Nanobody side chains against a bacterial TfoX N-terminal domain-containing protein

Target sequence: MKRRKGCTEQKMFGGVCFMINGNMCVGPWKGSLIVRLAKEDHEKTQSLPHAKPMDITGRVMKGWARIEPAGISDDDDLKTWIDRAAKHARSLPAK

Starting nanobody, numbered sequentially along the chain: QVQLVEYGGGSVQAGGYLRLSCVASGSTSGIYEMGWYRQAPGKERELVASIDSDGDIYYADSVKGRFTISRDNAKNTVYLQMNSLKPEDTAVYYCAALLMGREFELYWGQGTQVTVSS

Folding the sequences together gives this model.
């Protein structure tokens, strides 16, 4: 999985999360990509290919998605997911 | 690095109440969500209640209406008020925090025993 850009921590080949203005944007999870998107878009996001609920806590975290490896194996697909998440993160209040 | 310490466990009769607290210390600024889990003997650990940084609250169906989660941000403390306790609530209760640092990480307390006798 490729990891790059938008992170306030240094670039993270090897699993470092991307943060924008102190808000989580994307991060790795066991080969998948975790993305944060708008809560009101949750059902729309879950209709996209390879998007699964983010539920590692035991509940579905609305707005968040876990993108399976097949959905990010193509660099263009990975970039699309990162760009969506970055747009959302920029819309959030700075932390 | 976050450390979580649970307090308030114990033994009570059915119909009774307990209040658990969980104090977070260390690098707490990255905590996105805190929650209470429980594990009964021979069972898998299950989420009981959680509260996220947006104030959204979750309860498992088995505790809805009886348990209340709350948070005191000034003290980095989460509480679980457990009312109308039943023998099936008997478990080790664990506090957990979801951190968003380098990766998603769940940090766990050591647990506190709650025993509800009939």

All structures and binding outcomes described here were computed, and none was measured.

1. The first design combined Leu98Asn, Arg102Tyr and Glu103Leu in CDR3, and its predicted hold on the target was looser than that of its parent, the starting nanobody. Leu98 had rested against target Thr57 and Met61, which the polar asparagine only grazed. Tyr102 made a hydrogen bond to target Gln10 in place of the backbone bond to Cys17. Leu103 reached target Met54 and Trp64, but the neighbouring binder Phe104 came away from target Met24 and Trp64. The new contacts apparently did not repay the losses, though no single swap could be blamed.

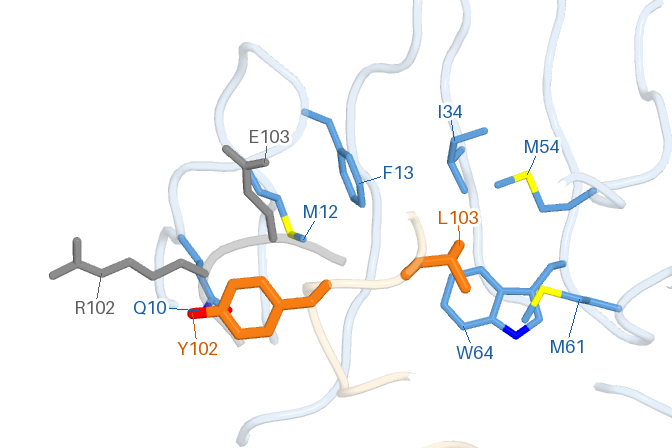
Glu103Leu and Arg102Tyr near target Gln10, Met54 and Trp64, with the old binder laid onto the new pose, old side chains gray, new ones orange and target residues blue. Dashes in these pictures mark polar contacts in a single prediction; the discussion ignores those that don't recur across predictions.

2. After Glu33Gln in CDR1 and Asp52Trp and Asp54Gln in CDR2, the binder showed a large loss in predicted affinity. In the parent, Glu33 had formed a salt bridge with target Arg59, Asp54 with target Lys39, and Asp52 with both. The variant could not be placed reliably, so its contacts were unknown. Removing three carboxylates opposite a basic patch was a likely cause, and the tryptophan's bulk may have added to it.

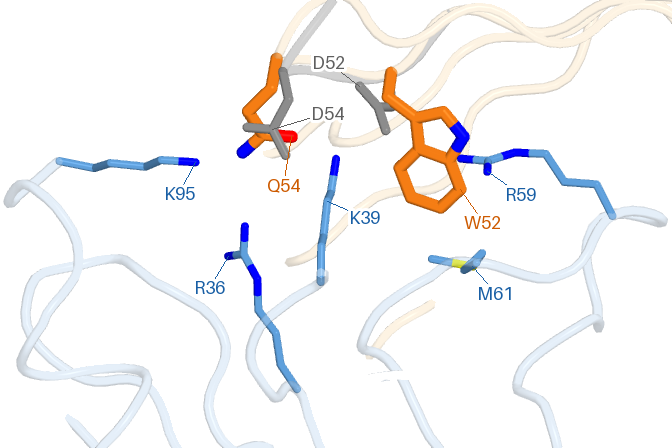
Asp54Gln and Asp52Trp, with the variant laid onto the parent's pose near target Arg36, Lys39 and Arg59.

3. With Tyr32Arg alone in CDR1, binding was expected to increase over the parent. The tyrosine had lain against target Met61 and Trp64 and hydrogen-bonded to the latter, whereas arginine merely brushed Met24. In CDR3, binder Met100 traded target Trp64 for Phe18 and Gly27, and binder Phe104 traded target Met54 for Gly27. The arginine's own contacts did not explain the gain, which may have come from this resettling of the loop. This design became the parent.

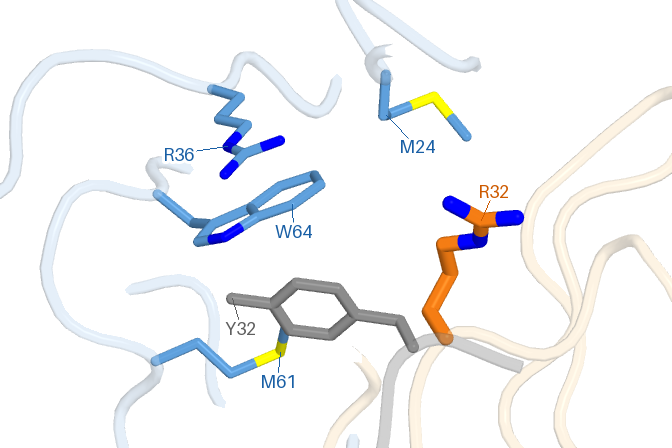
Tyr32Arg beside target Met24, Arg36, Met61 and Trp64.

4. Predicted affinity for the CDR3 swap Glu103Tyr went down. In the new parent, Glu103 had sat against target Pro28 and hydrogen-bonded to the backbone of Lys30, but tyrosine only skimmed Gly15, Cys17 and Pro28. Binder Phe104 lost its backbone bond to target Pro28, binder Met100 left target Phe18 and Gly27, and binder Arg32 came close to the like-charged target Arg36. The swap seemed to undo much of the loop's new arrangement, and it was not kept.

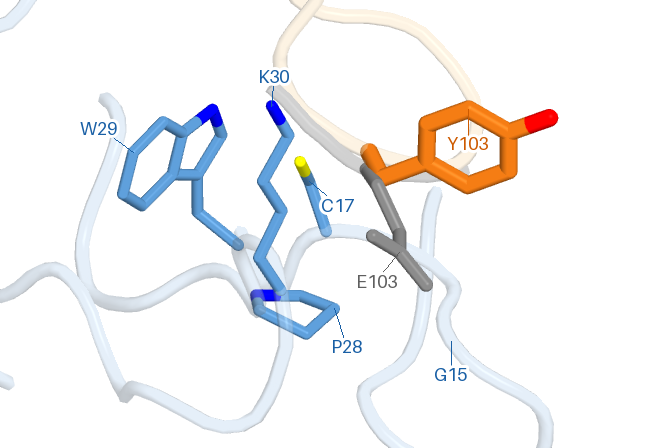
Glu103Tyr beside target Gly15, Cys17, Pro28 and Lys30.

5. Judged against the parent, the Leu98Met design had a far looser predicted hold. This CDR3 leucine had been in contact with Ile56 and Thr57 in a target loop, and the variant gave no trustworthy structure to compare. Since methionine is also hydrophobic, leucine's compact, branched shape may have mattered as well as its greasiness.

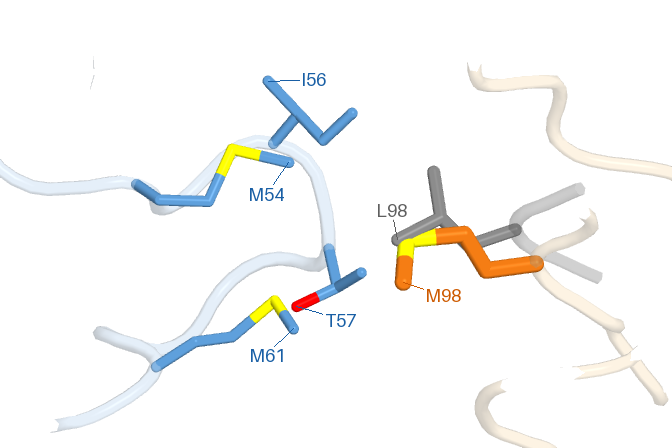
Leu98Met near target Ile56, Thr57 and Met61.

6. Glu33Leu in CDR1 brought a loss in computed affinity. Leucine found a contact with target Thr57 but could not replace the salt bridge to Arg59. Binder Asp52 lost its own bridge to that arginine, while binder Leu47 and Leu98 slipped off target Gly58 and Thr57, respectively. This suggested that the glutamate helped to seat the whole target loop against the nanobody.

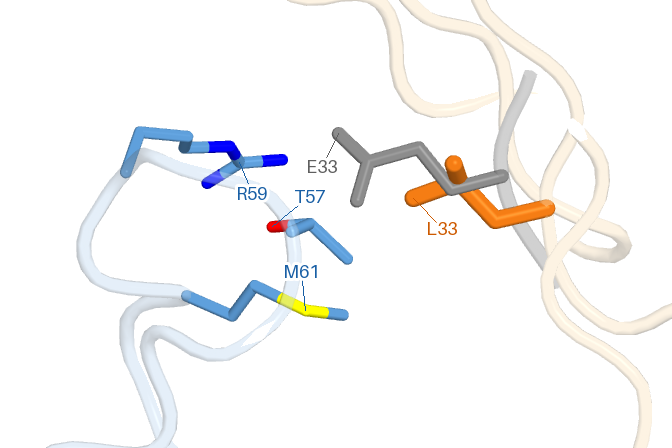
Glu33Leu beside target Thr57, Arg59 and Met61.

7. Once Glu103Tyr was paired with Phe104Ile, binding was expected to rise above the parent's. The nanobody shifted on the target, and Tyr103 lay over target Gly15 and Val16, away from the glutamate's old partners. Ile104 gave up the backbone bond to target Pro28, but kept the phenylalanine's contacts with Met24, Gly27, Trp29 and Ile34 and added Cys17. Binder Asp54 switched its salt bridge from target Arg36 to Lys39, and binder Arg32 settled on target Trp64, close to Arg36. Glu103Tyr alone had hurt this same parent, so the smaller isoleucine probably either helped directly or let the tyrosine find a useful place. Both swaps were carried forward.

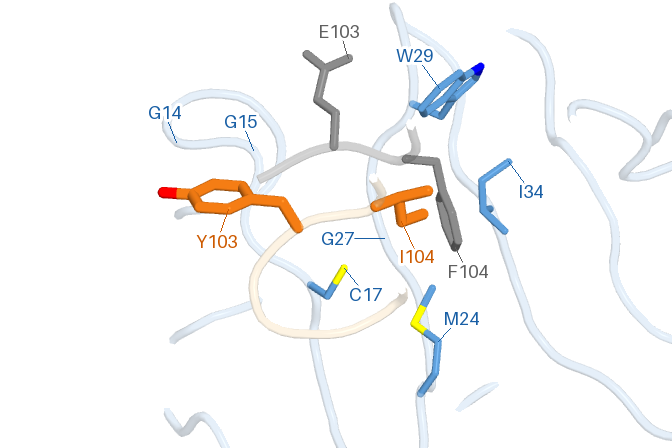
Phe104Ile and Glu103Tyr among target Gly15, Cys17, Met24, Trp29 and Ile34.

8. For Arg32Tyr in CDR1, Asp56Glu in CDR2 and Met100Phe in CDR3 together, predicted affinity went up. Arg32 had been close to the positive charges of target Arg36 and Lys95, and the restored tyrosine offered a neutral ring to Met61 and Trp64. Glu56 kept the salt bridge to target Lys39, Phe100 kept the contacts with target Met24 and Trp64, and binder Asp54 regained target Arg36. Relief of repulsion, a longer acid and a more rigid hydrophobic group could each have contributed. All three swaps passed into the new parent.

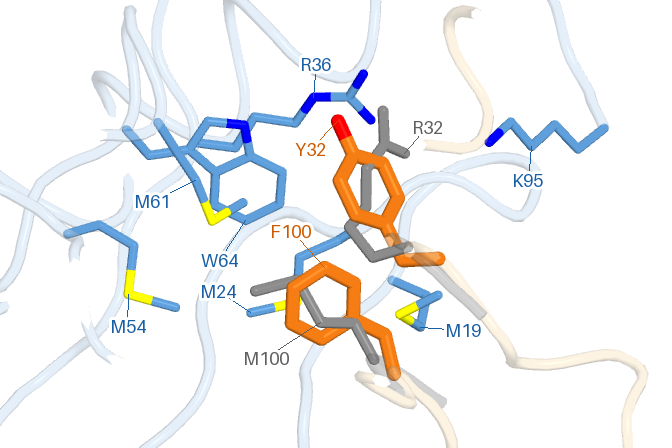
Met100Phe and Arg32Tyr near target Met24, Arg36, Met61, Trp64 and Lys95.

9. The Tyr32Met design held the target more loosely than the parent in the prediction. Methionine stayed on target Trp64 but exchanged Met61 for Met24. Although some contacts appeared elsewhere, binder Phe100 lost target Trp64, binder Tyr103 lost target Val16, and binder Asp54 lost its bridge to target Arg36. With this version of CDR3, the tyrosine ring seemed to help position its neighbours.

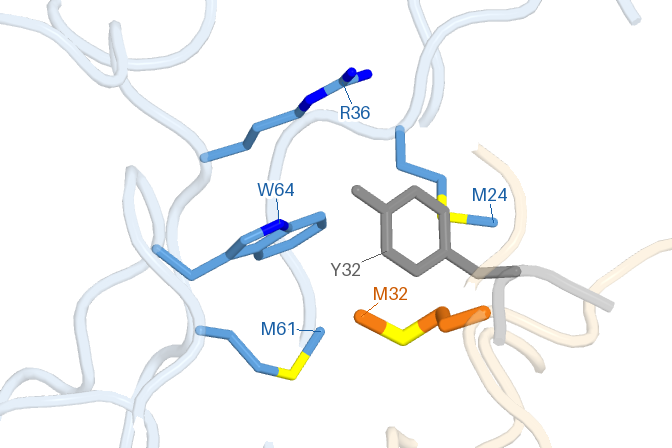
Tyr32Met beside target Met24, Met61 and Trp64.

10. After Tyr58Met in CDR2 and Arg102Pro and Leu106Gly in CDR3, modelled affinity fell sharply. Met58 still leaned on target Arg59. Pro102 kept the backbone bond to target Cys17 but lost Val16, and Gly106 gave up a light touch on target Ile56 and Thr57. Farther off, the salt bridges from binder Asp52 to target Arg59 and from binder Asp54 to target Lys39 disappeared. Proline restricts a backbone and glycine frees it, so altered loop geometry was a plausible cause, though the swaps were not separated.

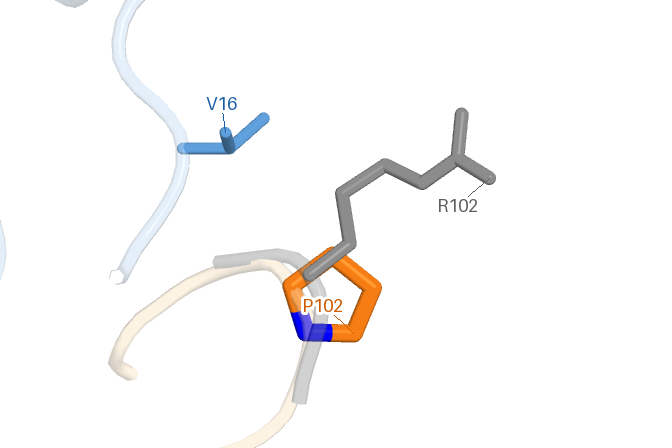
Arg102Pro beside target Val16.

11. With Asp52Trp and Tyr58Asp in CDR2 and Tyr103Phe in CDR3, binding was expected to decrease greatly. Trp52 lay against target Arg59 and Met61 without the old salt bridge. Asp58 made a new bridge to that arginine, but binder Glu33 lost its own, and binder Asp54 let go of target Arg36. Phe103 covered target Gly15 and Val16 as tyrosine had, so suspicion fell mainly on the disturbed charge network around CDR2.

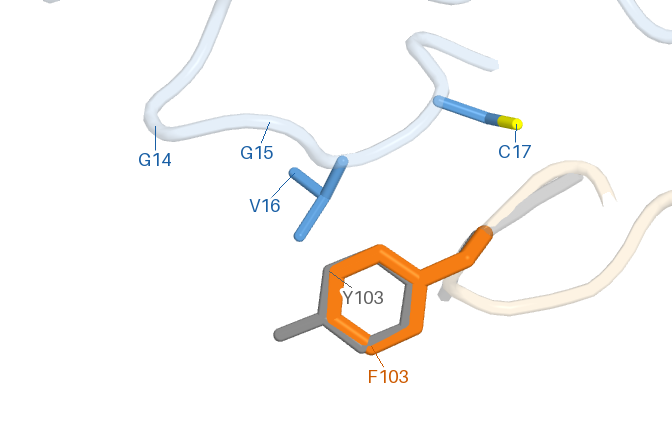
Tyr103Phe beside target Gly14, Gly15, Val16 and Cys17.

12. Predicted affinity for Tyr103Val stayed about the same. The tyrosine had covered target Gly15 and Val16, while valine made only glancing contact with Gly15 and Cys17. The ring therefore seemed to add little, which hinted that Phe104Ile had mattered more in design 7. The parent was retained.

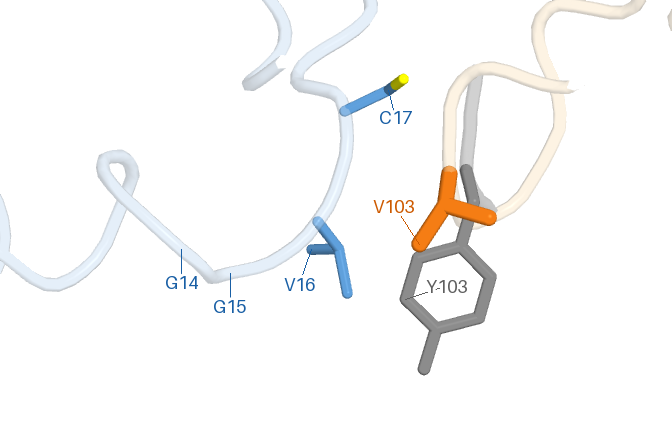
Tyr103Val near target Gly15, Val16 and Cys17.

13. The design with Asp54Asn in CDR2 and Leu98Ile and Leu106Arg in CDR3 had a weaker predicted grip than the parent. Asp54 had bridged target Arg36 and Lys39, whereas the neutral asparagine found no lasting partner. Ile98 kept target Thr57 but traded Met61 for Ile56, and Arg106 hydrogen-bonded to the backbone of target Ile56. The lost salt bridges may have outweighed that new bond, although the altered branching at binder position 98 could also have cost something.

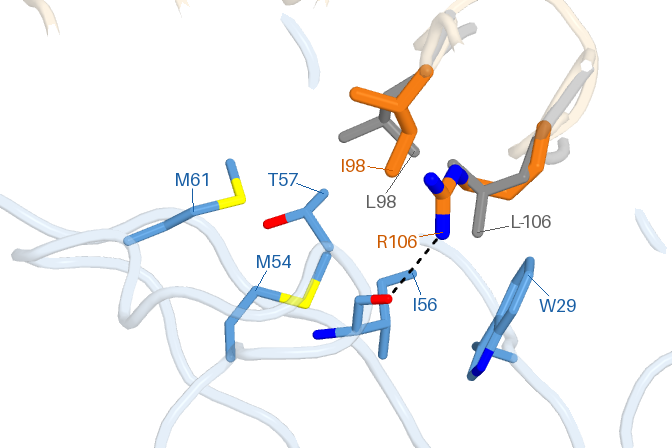
Leu98Ile and Leu106Arg near target Ile56, Thr57 and Met61.

14. Following Phe100Met, Ile104Leu and Leu106Asn, all in CDR3, the binder showed a large drop in computed affinity. Met100 touched target Met24 and Trp64 as phenylalanine had, and Asn106 exchanged faint contacts with target Ile56 and Thr57 for one with Trp29. Leu104 changed most, keeping target Trp29 and Ile34 but losing Cys17, Met24 and Gly27. Isoleucine's branch close to the backbone may have fitted this surface better, though that swap was not tested alone.

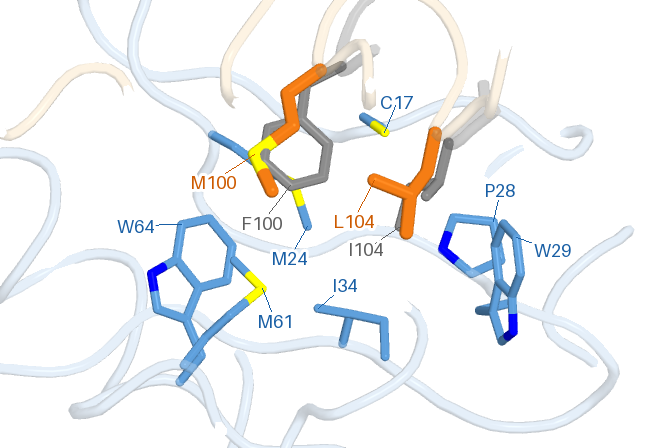
Ile104Leu and Phe100Met among target Cys17, Met24, Trp29, Ile34 and Trp64.

15. With Tyr32Ile, binding was expected to fall far below the parent's. Like methionine, isoleucine touched target Met24 and Trp64 and left Met61. Binder Phe100 picked up target Cys17 and Met19, but binder Arg102 and Tyr103 both lost target Val16, and binder Ile104 lost target Met24. Again the effect of position 32 seemed to run through CDR3, which might also explain why arginine had helped with the earlier loop sequence.

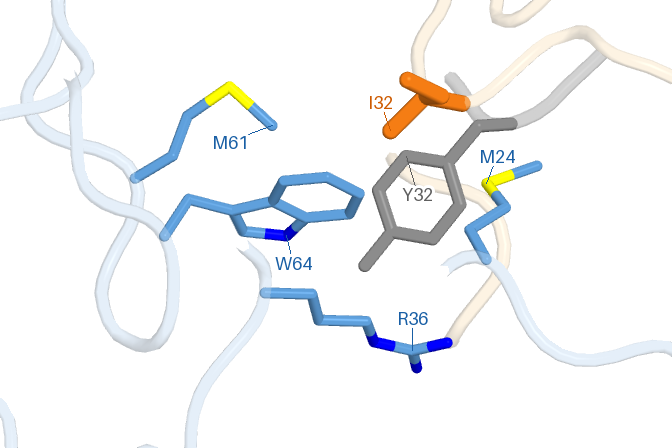
Tyr32Ile beside target Met24, Met61 and Trp64.

16. For Tyr32Phe, Asp52Arg and Phe100Gln, one in each CDR, predicted affinity went down steeply. No dependable placement emerged, leaving only the parent's contacts to reason from. Arg52 put a positive charge where aspartate had paired with target Arg59, and Gln100 put a polar amide where a ring had met target Met24 and Trp64. Either looked more disruptive than removing the hydroxyl of binder Tyr32.

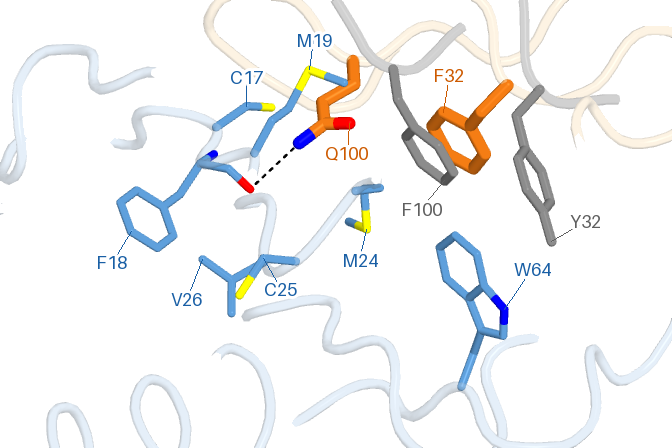
Phe100Gln and Tyr32Phe near target Cys17, Met19, Met24 and Trp64.

17. With Ser53Arg and Tyr58Asn in CDR2 and Ile104Thr in CDR3, the modelled hold was much looser than the parent's. Arg53, like the serine, hardly engaged the target, and Asn58 stayed against target Arg59. Thr104 hydrogen-bonded to the backbone of target Pro28 but lost Cys17, Met24 and Gly27. Binder Asp52 lost its bridge to target Arg59, and binder Asp54 traded target Lys39 for Lys95. Reduced hydrophobic contact and disturbed salt bridges could both have contributed.

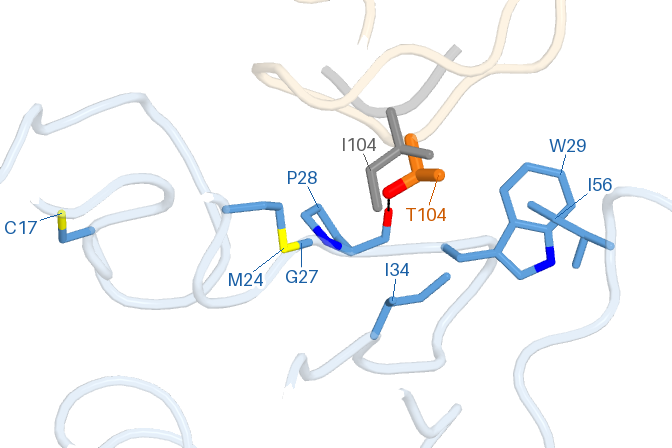
Ile104Thr among target Cys17, Met24, Pro28, Trp29 and Ile34.

18. After Gly101Ser and Tyr103His in CDR3, predicted affinity was roughly level with the parent's. Gly101 had grazed target Cys17, and serine added only a light touch on Met19. His103 replaced the tyrosine's contact over target Gly15 and Val16 with a hydrogen bond to the Gly15 backbone. Both positions appeared tolerant, and neither swap was kept.

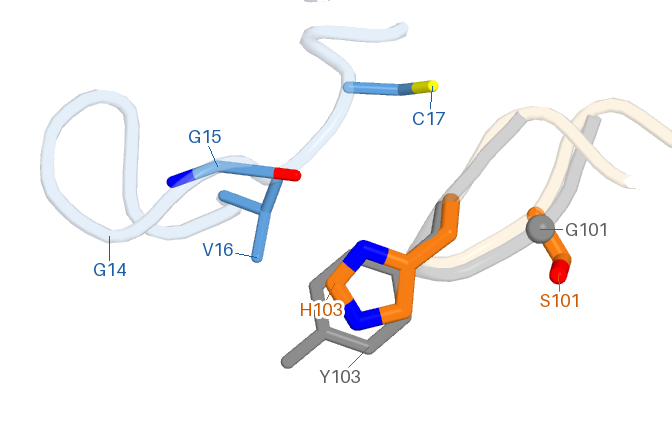
Tyr103His and Gly101Ser beside target Gly14, Gly15, Val16 and Cys17.

The best design overall was design 8, which differed from the start by Asp56Glu, Met100Phe, Glu103Tyr and Phe104Ile. It was predicted to bind far better than the starting nanobody, and its interface was modelled with confidence.

Final sequence: QVQLVEYGGGSVQAGGYLRLSCVASGSTSGIYEMGWYRQAPGKERELVASIDSDGEIYYADSVKGRFTISRDNAKNTVYLQMNSLKPEDTAVYYCAALLFGRYIELYWGQGTQVTVSS

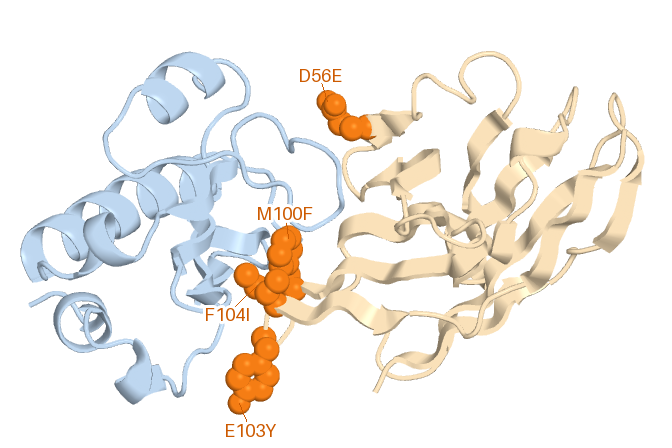
The whole final complex, with the target pale blue, the binder pale orange and the side chains that differ from the start as orange spheres.

The predictions favored acidic side chains opposite the target's basic patch: binder Glu33 and Asp52 for target Arg59, binder Asp54 for target Arg36 and Lys39, and binder Glu56 for that same lysine. Of these, only Glu33 was tested alone, but every design that removed one of the acids fared worse. Binder Tyr37 and Leu47 in the framework, which were never varied, joined binder Tyr58 in cradling the target loop from Thr57 to Arg59.

On the hydrophobic surface, they favored particular shapes: isoleucine at binder position 104 across target Cys17, Met24, Gly27, Trp29 and Ile34, leucine at 98 against target Thr57 and Met61, and a large nonpolar residue at 100 against target Met24 and Trp64. With that CDR3, tyrosine was preferred at binder position 32, while 103 accepted valine or histidine. The changes to avoid were neutral or positive replacements for the acids, aliphatic residues at 32 and methionine at 98. On the less direct evidence of combined swaps, the predictions also disfavored polar residues at 98, 100 or 104, leucine at 104, and proline at 102 together with glycine at 106.